# Design review of a minibinder against the Clp protease proteolytic subunit

The target is the ATP-dependent Clp protease proteolytic subunit from Bacillota.

Target sequence: MRKFWSFSDEGNIRTLRIEGQIADETWFGDEVTPQLFKNDLNAGKGDITLWINSPGGDVFAAAQIYNMLMDYKENVHVIIDGLAASAASVIAMAGTTVSMSPVAMMMIHNPWTIAQGEAKDMEKIIEMLGEIKESIVNAYELRTGLSRAKISHLMDSESWFNARKAVELGFADKILSVKMNLKKN

Starting binder: SRRRELLARSQKYFVKIMRDQGQLLIKRLAKSSDPEEKAKLAKAIEKLQPMFDDQSASFERQLKRIDEEEQ

Structure prediction before any mutation:
């Protein structure tokens, strides 16, 4: 499985990219993906520009990355350049600032899983999904200031936001200018 | 403050989620008959405690920062 993140430290400039599907393992399951991400994060200092283009993925990995970025002592400038969907939109909420390319999209929806087992195993998994949703709602509420009921409704509906709507609702701070000369590696 | 309240709630949810995930991994390990799967699960379980400790410390630092900012 390919690594979905990369750090590039050049002088005092830290660029982090999250691209593709978020996963919790890197190969034969020998390491937890959030631990590898933490090692890279701690290897440098300074403000981070975080580029996101991801359909989402593992919500446990995303939640841990969110918390690591929230704990980071310098600024994290998020730029959504393409898509921040599902778990990736949660990571975007950790930004000190959140900007979107004019044609970028954001999507939020309820956490889900596939499970099998006895009835009591299913009950535990339903409870765990509820706790995960409450944690995600906390992240969105902290960013947007929307009510928990409004956020839950948007998640239930599998809501898609273009850049204008994301700014209107408070999920993003600004839309990048079409004329702005943004450099990517 | 609302920031502090939300962060404290997230910490509480994190503790519960990690406990539940640990229990599910332990149960899956006990039911597995595949040696490779058992080895993977055992390593994942072994790494839960350091990960839990790291994330818990992170929550505590964030709460302290909010308290200092609001003084």
């Amino acid at each position: 499985m390919r690594k979905f993140w990369s750090f590039s430290d050049e002088g005092n400039i830290r660029t982090l990219r999250i691209e593709g599907q978020i996963a919790d393992e890197t190969w034969f399951g020998d390491e937890v993906t959030p631990q590898l991400f933490k090692n890279d994060l701690n290897a440098g200092k300074g403000d981070i520009t975080l580029w996101i283009n991801s359909p989402g993925g593992d919500v446990f990995a995303a939640a841990q990355i969110y918390n690591m970025l929230m704990d980071y002592k310098e600024n994290v400038h998020v730029i959504i350049d393409g898509l921040a969907a599902s778990a990736a939109s949660v990571i975007a909420m950790a930004g000190t600032t959140v900007s979107m390319s004019p044609v970028a999209m954001m999507m939020i929806h309820n956490p889900w899983t596939i499970a099998q087992g006895e009835a009591k195993d299913m009950e535990k998994i339903i409870e765990m999904l509820g706790e995960i949703k409450e944690s995600i709602v906390n992240a969105y509420e902290l960013r947007t200031g929307l009510s928990r009921a409004k956020i839950s409704h948007l998640m239930d509906s599998e809501s898609w936001f273009n850049a204008r709507k994301a700014v209107e609702l408070g999920f993003a701070d600004k839309i990048l200018s079409v004329k702005m000369n943004l450099k990517k590696n | 403050s609302r920031r502090r309240e939300l962060l404290a709630r997230s910490q509480k949810y994190f503790v519960k989620i990690m406990r539940d995930q640990g229990q599910l991994l332990i149960k899956r390990l006990a039911k597995s008959s595949d040696p490779e799967e058992k080895a993977k699960l055992a390593k994942a379980i072994e790494k839960l405690q350091p990960m839990f400790d790291d994330q818990s410390a992170s929550f505590e630092r964030q709460l302290k920062r909010i308290d200092e900012e609001e003084q």

All structures and binding outcomes here are computed predictions, not measurements.

## P35E

The candidate with P35E is predicted to bind comparably to the starting design, which remains the template. Binder P35, in helix 2, makes no lasting target contact. The candidate cannot be placed reliably, so the glutamate's contacts are unknown.

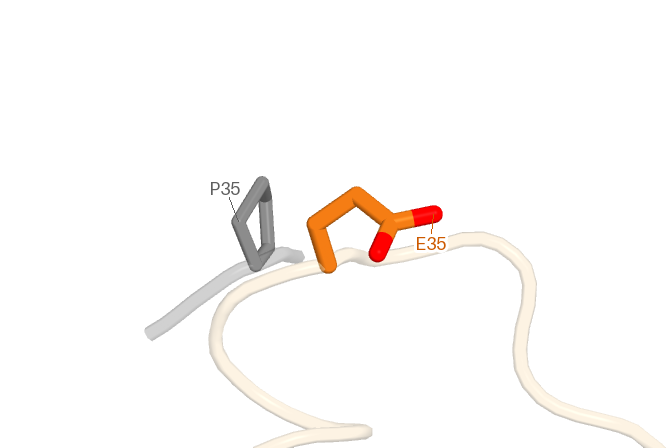
P35E, with the old side chain gray and the new one orange; target residues, blue in other close-ups, are too distant to appear. Each close-up shows one of several predicted models, with close polar atoms joined by dashes; the text goes by what most predictions agree on, which may be fewer bonds.

## Q55Y

The binder is altered by Q55Y, and its predicted grip loosens. In helix 2, Q55 rests against target Q64 and hydrogen-bonds to target N67. The tyrosine candidate has no dependable pose; its ring may be a poor fit for this polar site.

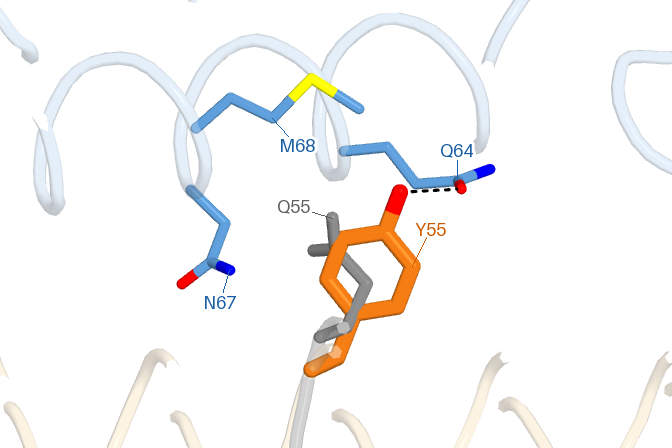
Q55Y beside target Q64, N67 and M68.

## D20L

Compared with the template, D20L produces much tighter predicted binding. The aspartate in helix 1 only grazes target M128, whereas leucine packs against both E127 and M128. It probably helps by covering the methionine and removing a negative charge near the glutamate. Binder K27 also gains a salt bridge to target E118, while binder Q62 loses its bond to the target N67 backbone. This candidate becomes the template.

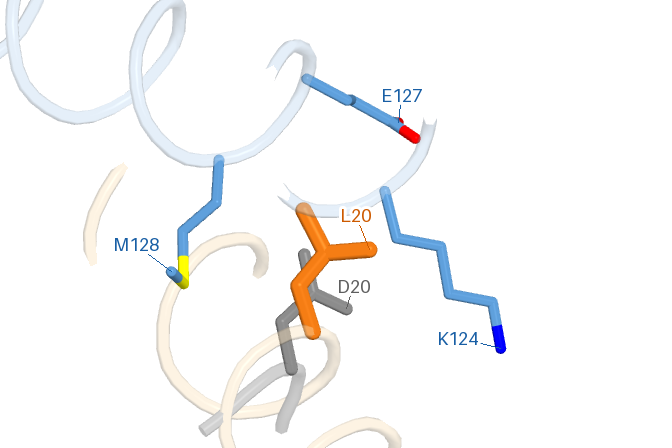
D20L beside target K124, E127 and M128.

## S10Q

With S10Q, the modeled interaction is about as strong as before. Serine in helix 1 hydrogen-bonds to target N138; glutamine keeps that bond, adds bonds to the side chain and backbone of target S135, and packs against both residues. The extra contacts bring no clear benefit, and the template stays.

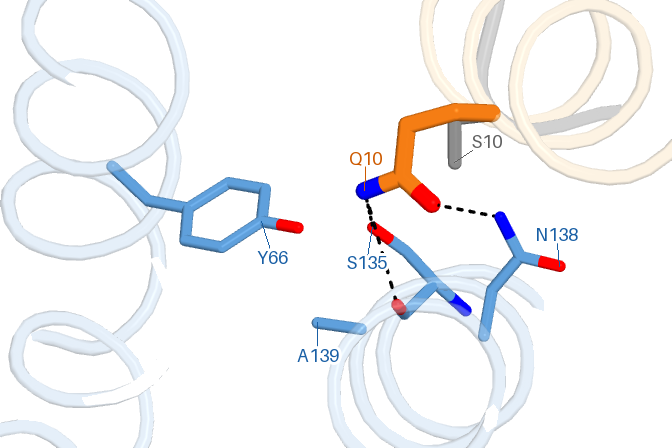
S10Q among target Y66, S135, N138 and A139.

## R61Y/Q62H

Modeled here is R61Y/Q62H, which appears to impair binding severely. In helix 2, R61 forms a salt bridge with target D71, while Q62 hydrogen-bonds to target N67 and lies against M70 and D71. No reliable pose emerges for the candidate. Losing these polar pairings is a plausible cause, but neither change can be singled out.

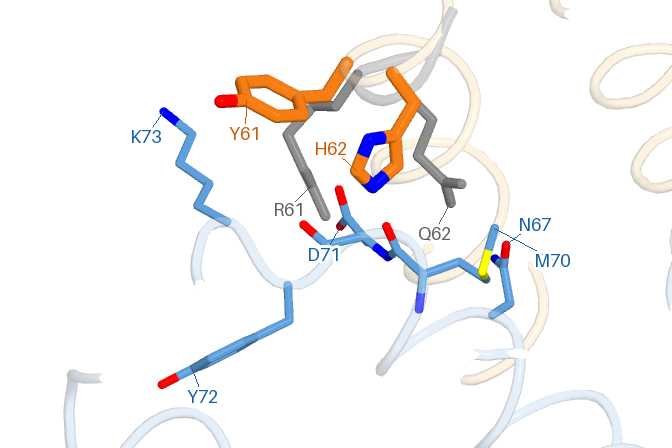
R61Y/Q62H laid onto the template's pose, with target N67, M70, D71, Y72 and K73.

## R2H/M51E

The R2H/M51E candidate matches the template in predicted binding and is set aside. In helix 1, histidine replaces arginine's salt bridge to target E141 with a hydrogen bond. In helix 2, glutamate keeps methionine's packing against target Q64 and adds a hydrogen bond. Both positions retain their partners, which may explain the tolerance.

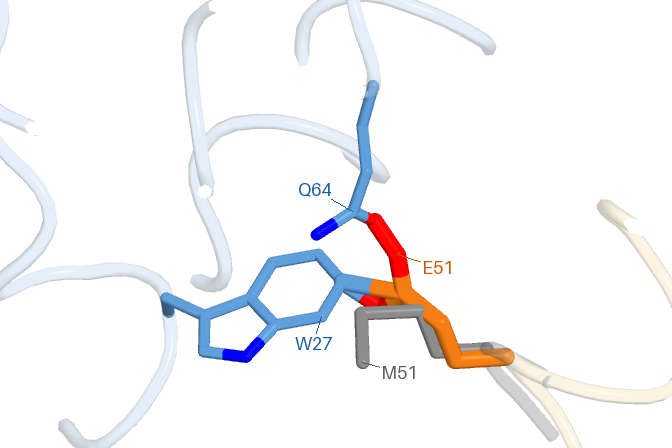
M51E beside target W27 and Q64.

## L24E/Q55E

The binder is altered by L24E/Q55E, and its modeled grip loosens greatly. L24 in helix 1 nestles against target D121, K124, I125 and M128, while binder Q55 meets target Q64 and N67. The candidate's placement is uncertain. Burying a charge could be costly at either site, and this pair does not separate the two.

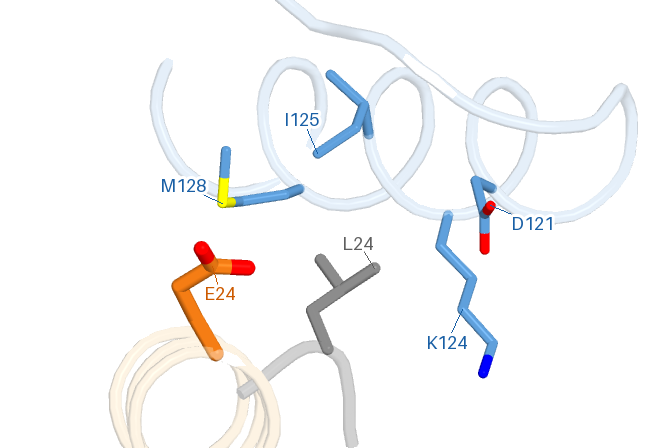
L24E among target D121, K124, I125 and M128.

## S10Q/M51I

Relative to the template, S10Q/M51I produces tighter predicted binding, and both changes are carried forward. Binder Q10 again bonds to target S135 and N138, and isoleucine packs against target Q64 as methionine does. Binder K43 gains contact with target D30, while binder K27 loses its bridge to target E118. Since S10Q alone is neutral, M51I probably supplies the gain, by itself or together with the glutamine.

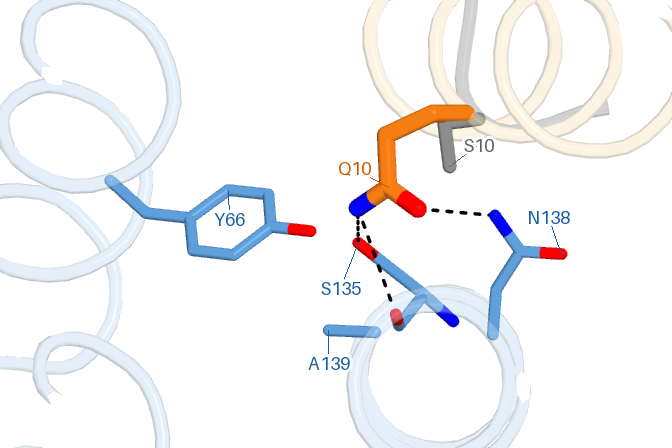
S10Q with target Y66, S135, N138 and A139.

## S58I

Due to S58I, the predicted interaction is undermined. Serine in helix 2 hydrogen-bonds to target N67 and D71; isoleucine only packs against them and M68. Binder K43 also leaves target D30. The added bulk apparently cannot repay the lost bonds.

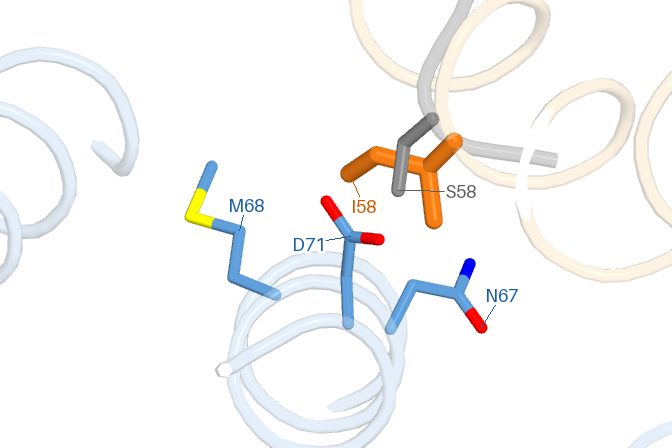
S58I beside target N67, M68 and D71.

## R2K/R9K

This candidate models R2K/R9K, which appears to leave binding unaffected. In helix 1, K2 preserves the salt bridge to target E141. K9 gives up arginine's bridge to that residue and merely brushes target N138, but the close approach to positively charged target R148 also disappears. Binder Y13 gains a hydrogen bond to R148. These effects may cancel, and the template stays.

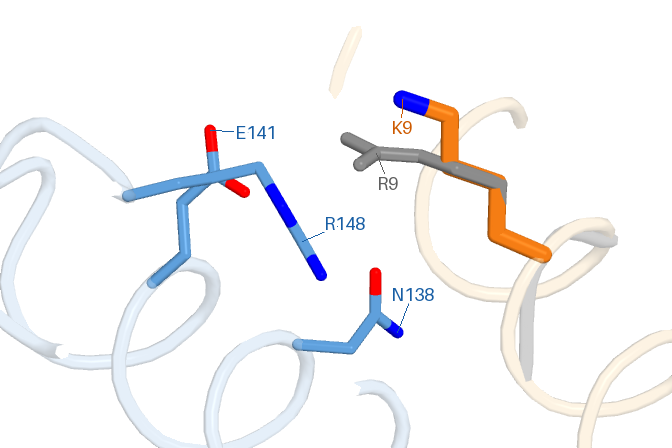
R9K near target N138, E141 and R148.

## Y13F

The binder with Y13F is predicted to be weaker than the template. Either ring in helix 1 packs against target E134, S135 and N138. The hydroxyl seems to matter on this polar surface, though the contacts do not show why.

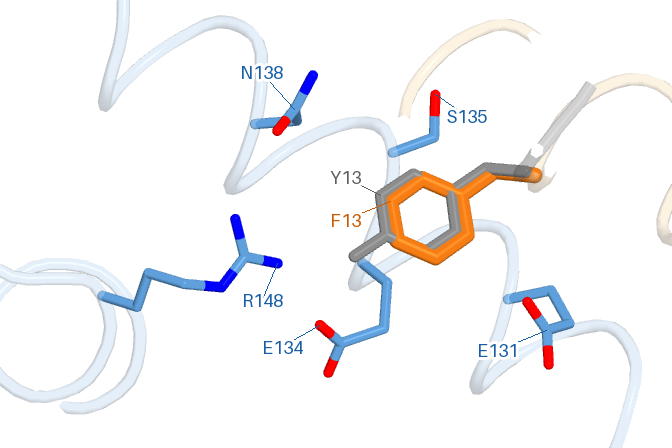
Y13F among target E131, E134, S135, N138 and R148.

## R9E

The binder is altered by R9E, and its expected grip holds steady. Glutamate scarcely reaches target N138, giving up both the bridge to target E141 and the likely repulsion from R148. Packing shifts elsewhere too: binder M18 meets target F60, for example, while binder K47 leaves target V32. Position 9 seems to accept either charge, and the template is kept.

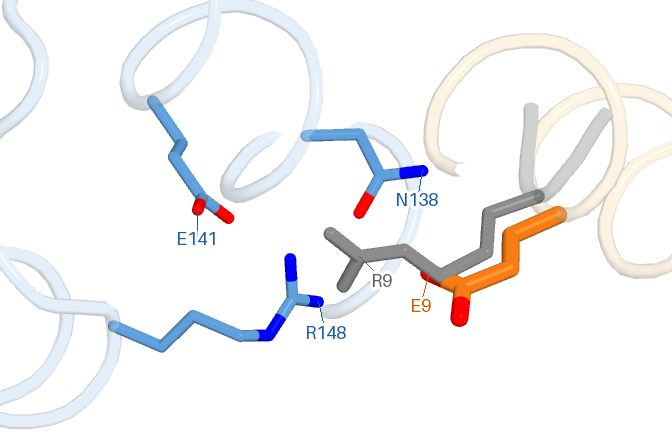
R9E near target N138, E141 and R148.

## Q10L

Compared with the template, Q10L produces looser computed binding. Leucine lies against target Y66 and S135 but cannot reproduce glutamine's hydrogen bonds to S135 and N138. Given that serine and glutamine perform alike, this position probably needs polarity more than size.

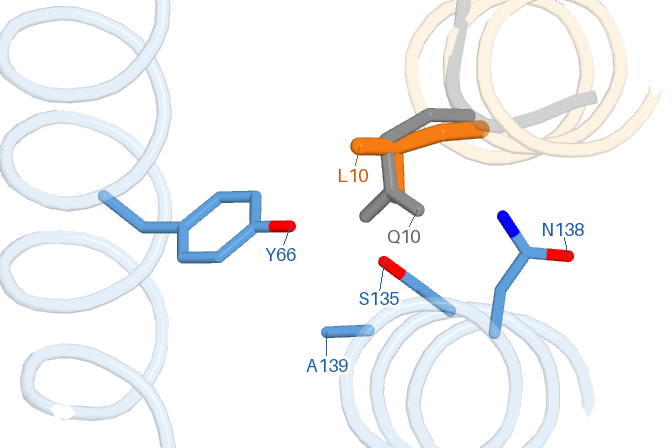
Q10L among target Y66, S135, N138 and A139.

## L6Y

Due to L6Y, the predicted interaction is reinforced, and this candidate becomes the template. Tyrosine in helix 1 retains the backbone hydrogen bond to target N138 and the packing against E141 and L142. It adds packing with N138 and a hydrogen bond to E141, suggesting that a ring with a polar tip suits this mixed surface. Binder K27 regains its bridge to target E118, while binder R2 loses its bridge to target E141.

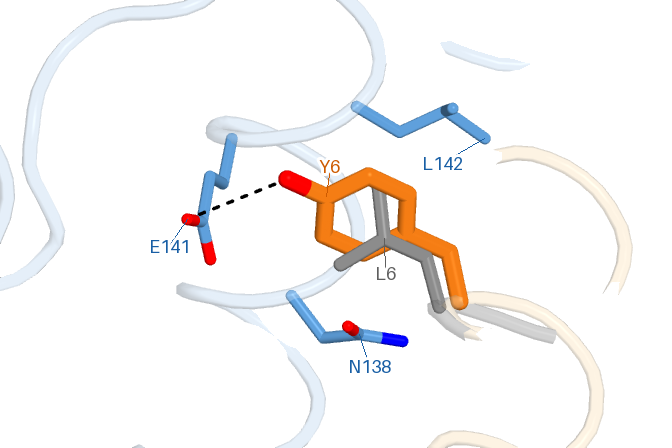
L6Y beside target N138, E141 and L142.

## Q55E

The candidate with Q55E is predicted to be far weaker than the template. The binder adopts a different pose: instead of meeting target Q64 and N67, position 55 forms a salt bridge with target R2, touches target G20 and bonds to the backbone of target Q21. Glutamate resembles glutamine in size, so its charge or lack of a hydrogen-bond donor probably disfavors the original site. This change might also account for the L24E/Q55E result.

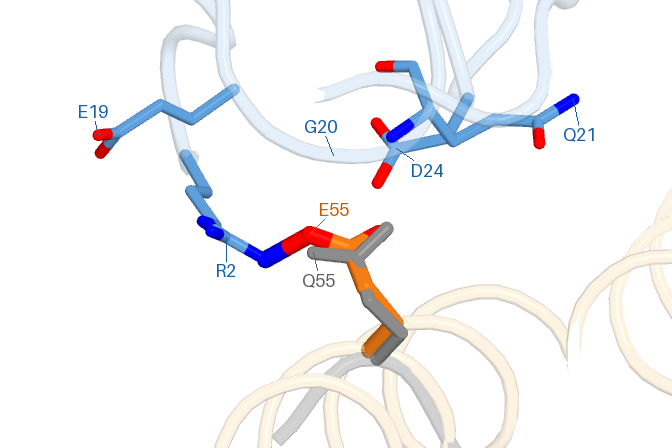
Q55E, with the old binder laid onto the new pose, near target R2, E19, G20, Q21 and D24.

## I17L/A44V

Modeled here is I17L/A44V, which appears to impair binding greatly. In helix 1, leucine meets the same target residues as isoleucine: F60, E131 and I132. In helix 2, valine reaches target F28, where alanine has no stable contact. Binder Q10 loses its bond to the target S135 backbone, and binder L20 and K27 lose target K124 and E118, respectively. Helix 1 may sit less well, but either change could be responsible.

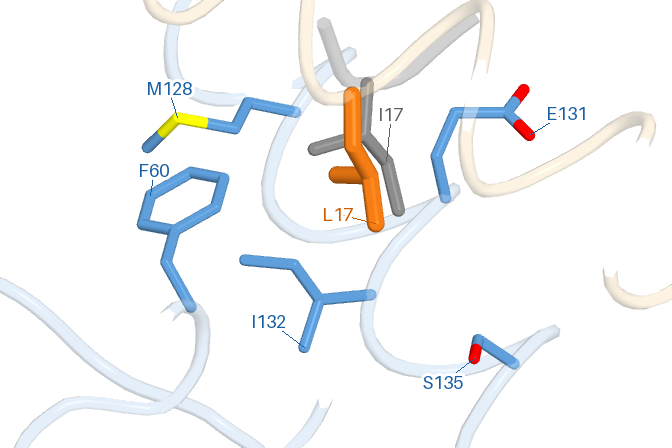
I17L among target F60, M128, E131, I132 and S135.

## K47R/S58I

Against the template, K47R/S58I produces much looser predicted binding. In helix 2, arginine trades lysine's contact with target V32 for packing and backbone hydrogen bonds at target loop residues D30 and E31. Isoleucine again forfeits the bonds to target N67 and D71. Its earlier result makes S58I suspect, while the arginine's effect is unresolved.

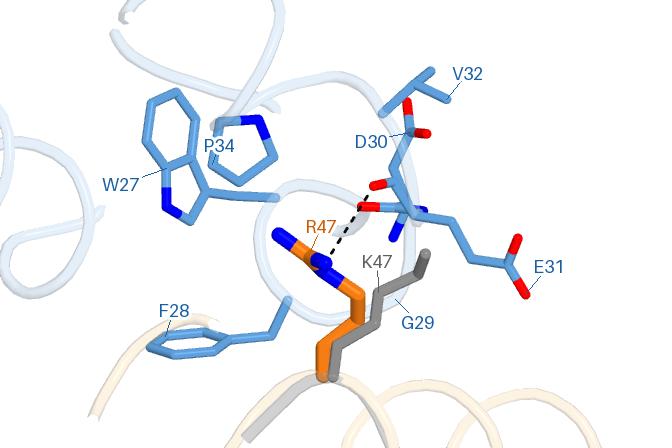
K47R beside target W27 through V32 and P34.

## S58I on the L6Y template

Due to S58I alone, the modeled interaction is badly undermined. Packing against target N67, M68 and D71 again replaces serine's hydrogen bonds, and binder D54 loses its packing with target K38. A large loss therefore does not require K47R.

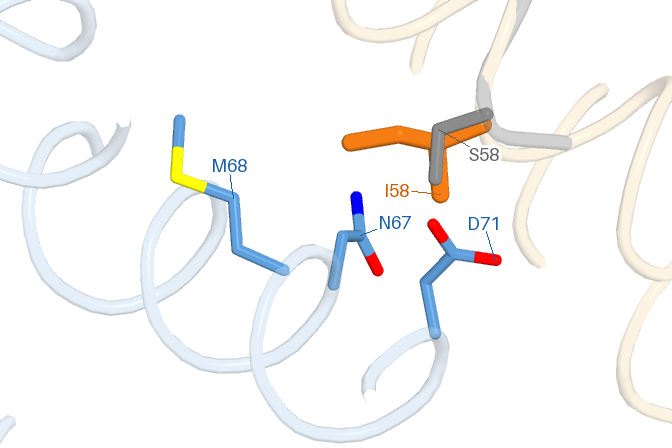
S58I with target N67, M68 and D71.

## L6Y/S10Q/D20L/M51I

The best design carries these four changes and is predicted to bind far better than the start, with a confidently modeled interface.

Final binder: SRRREYLARQQKYFVKIMRLQGQLLIKRLAKSSDPEEKAKLAKAIEKLQPIFDDQSASFERQLKRIDEEEQ

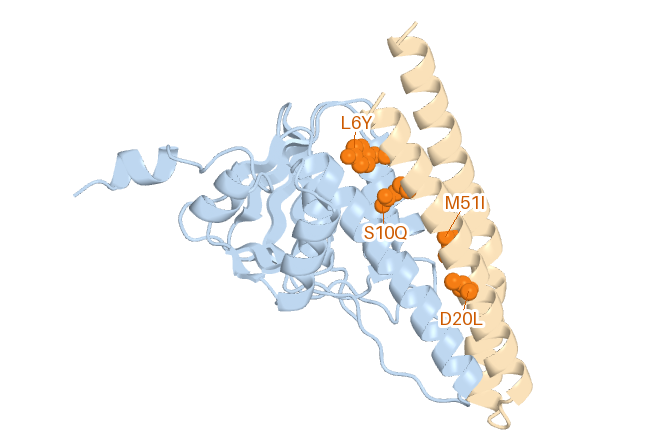
The final complex, with the target pale blue, the binder pale orange and the changed side chains as orange spheres.

On binder helix 1, the predictions favor a hydrophobic strip of I17, L20 and L24 facing target F60, I125, M128 and I132. Leucine at position 20 gives the largest gain; the other two positions are never changed alone. Toward target S135, N138 and E141, they favor tyrosines at binder positions 6 and 13 and a hydrogen-bonding side chain at 10. Binder positions 2, 9 and 35 tolerate the changes tried.

On helix 2, they favor polar partners for target N67 and D71: an uncharged amide at binder position 55, a small hydroxyl at 58, and probably R61 and Q62. Isoleucine at 51 is favored alongside Q10. They disfavor glutamate or tyrosine at 55, the pairs I17L/A44V and R61Y/Q62H, and trading hydrogen bonds for nonpolar packing at 10 or 58.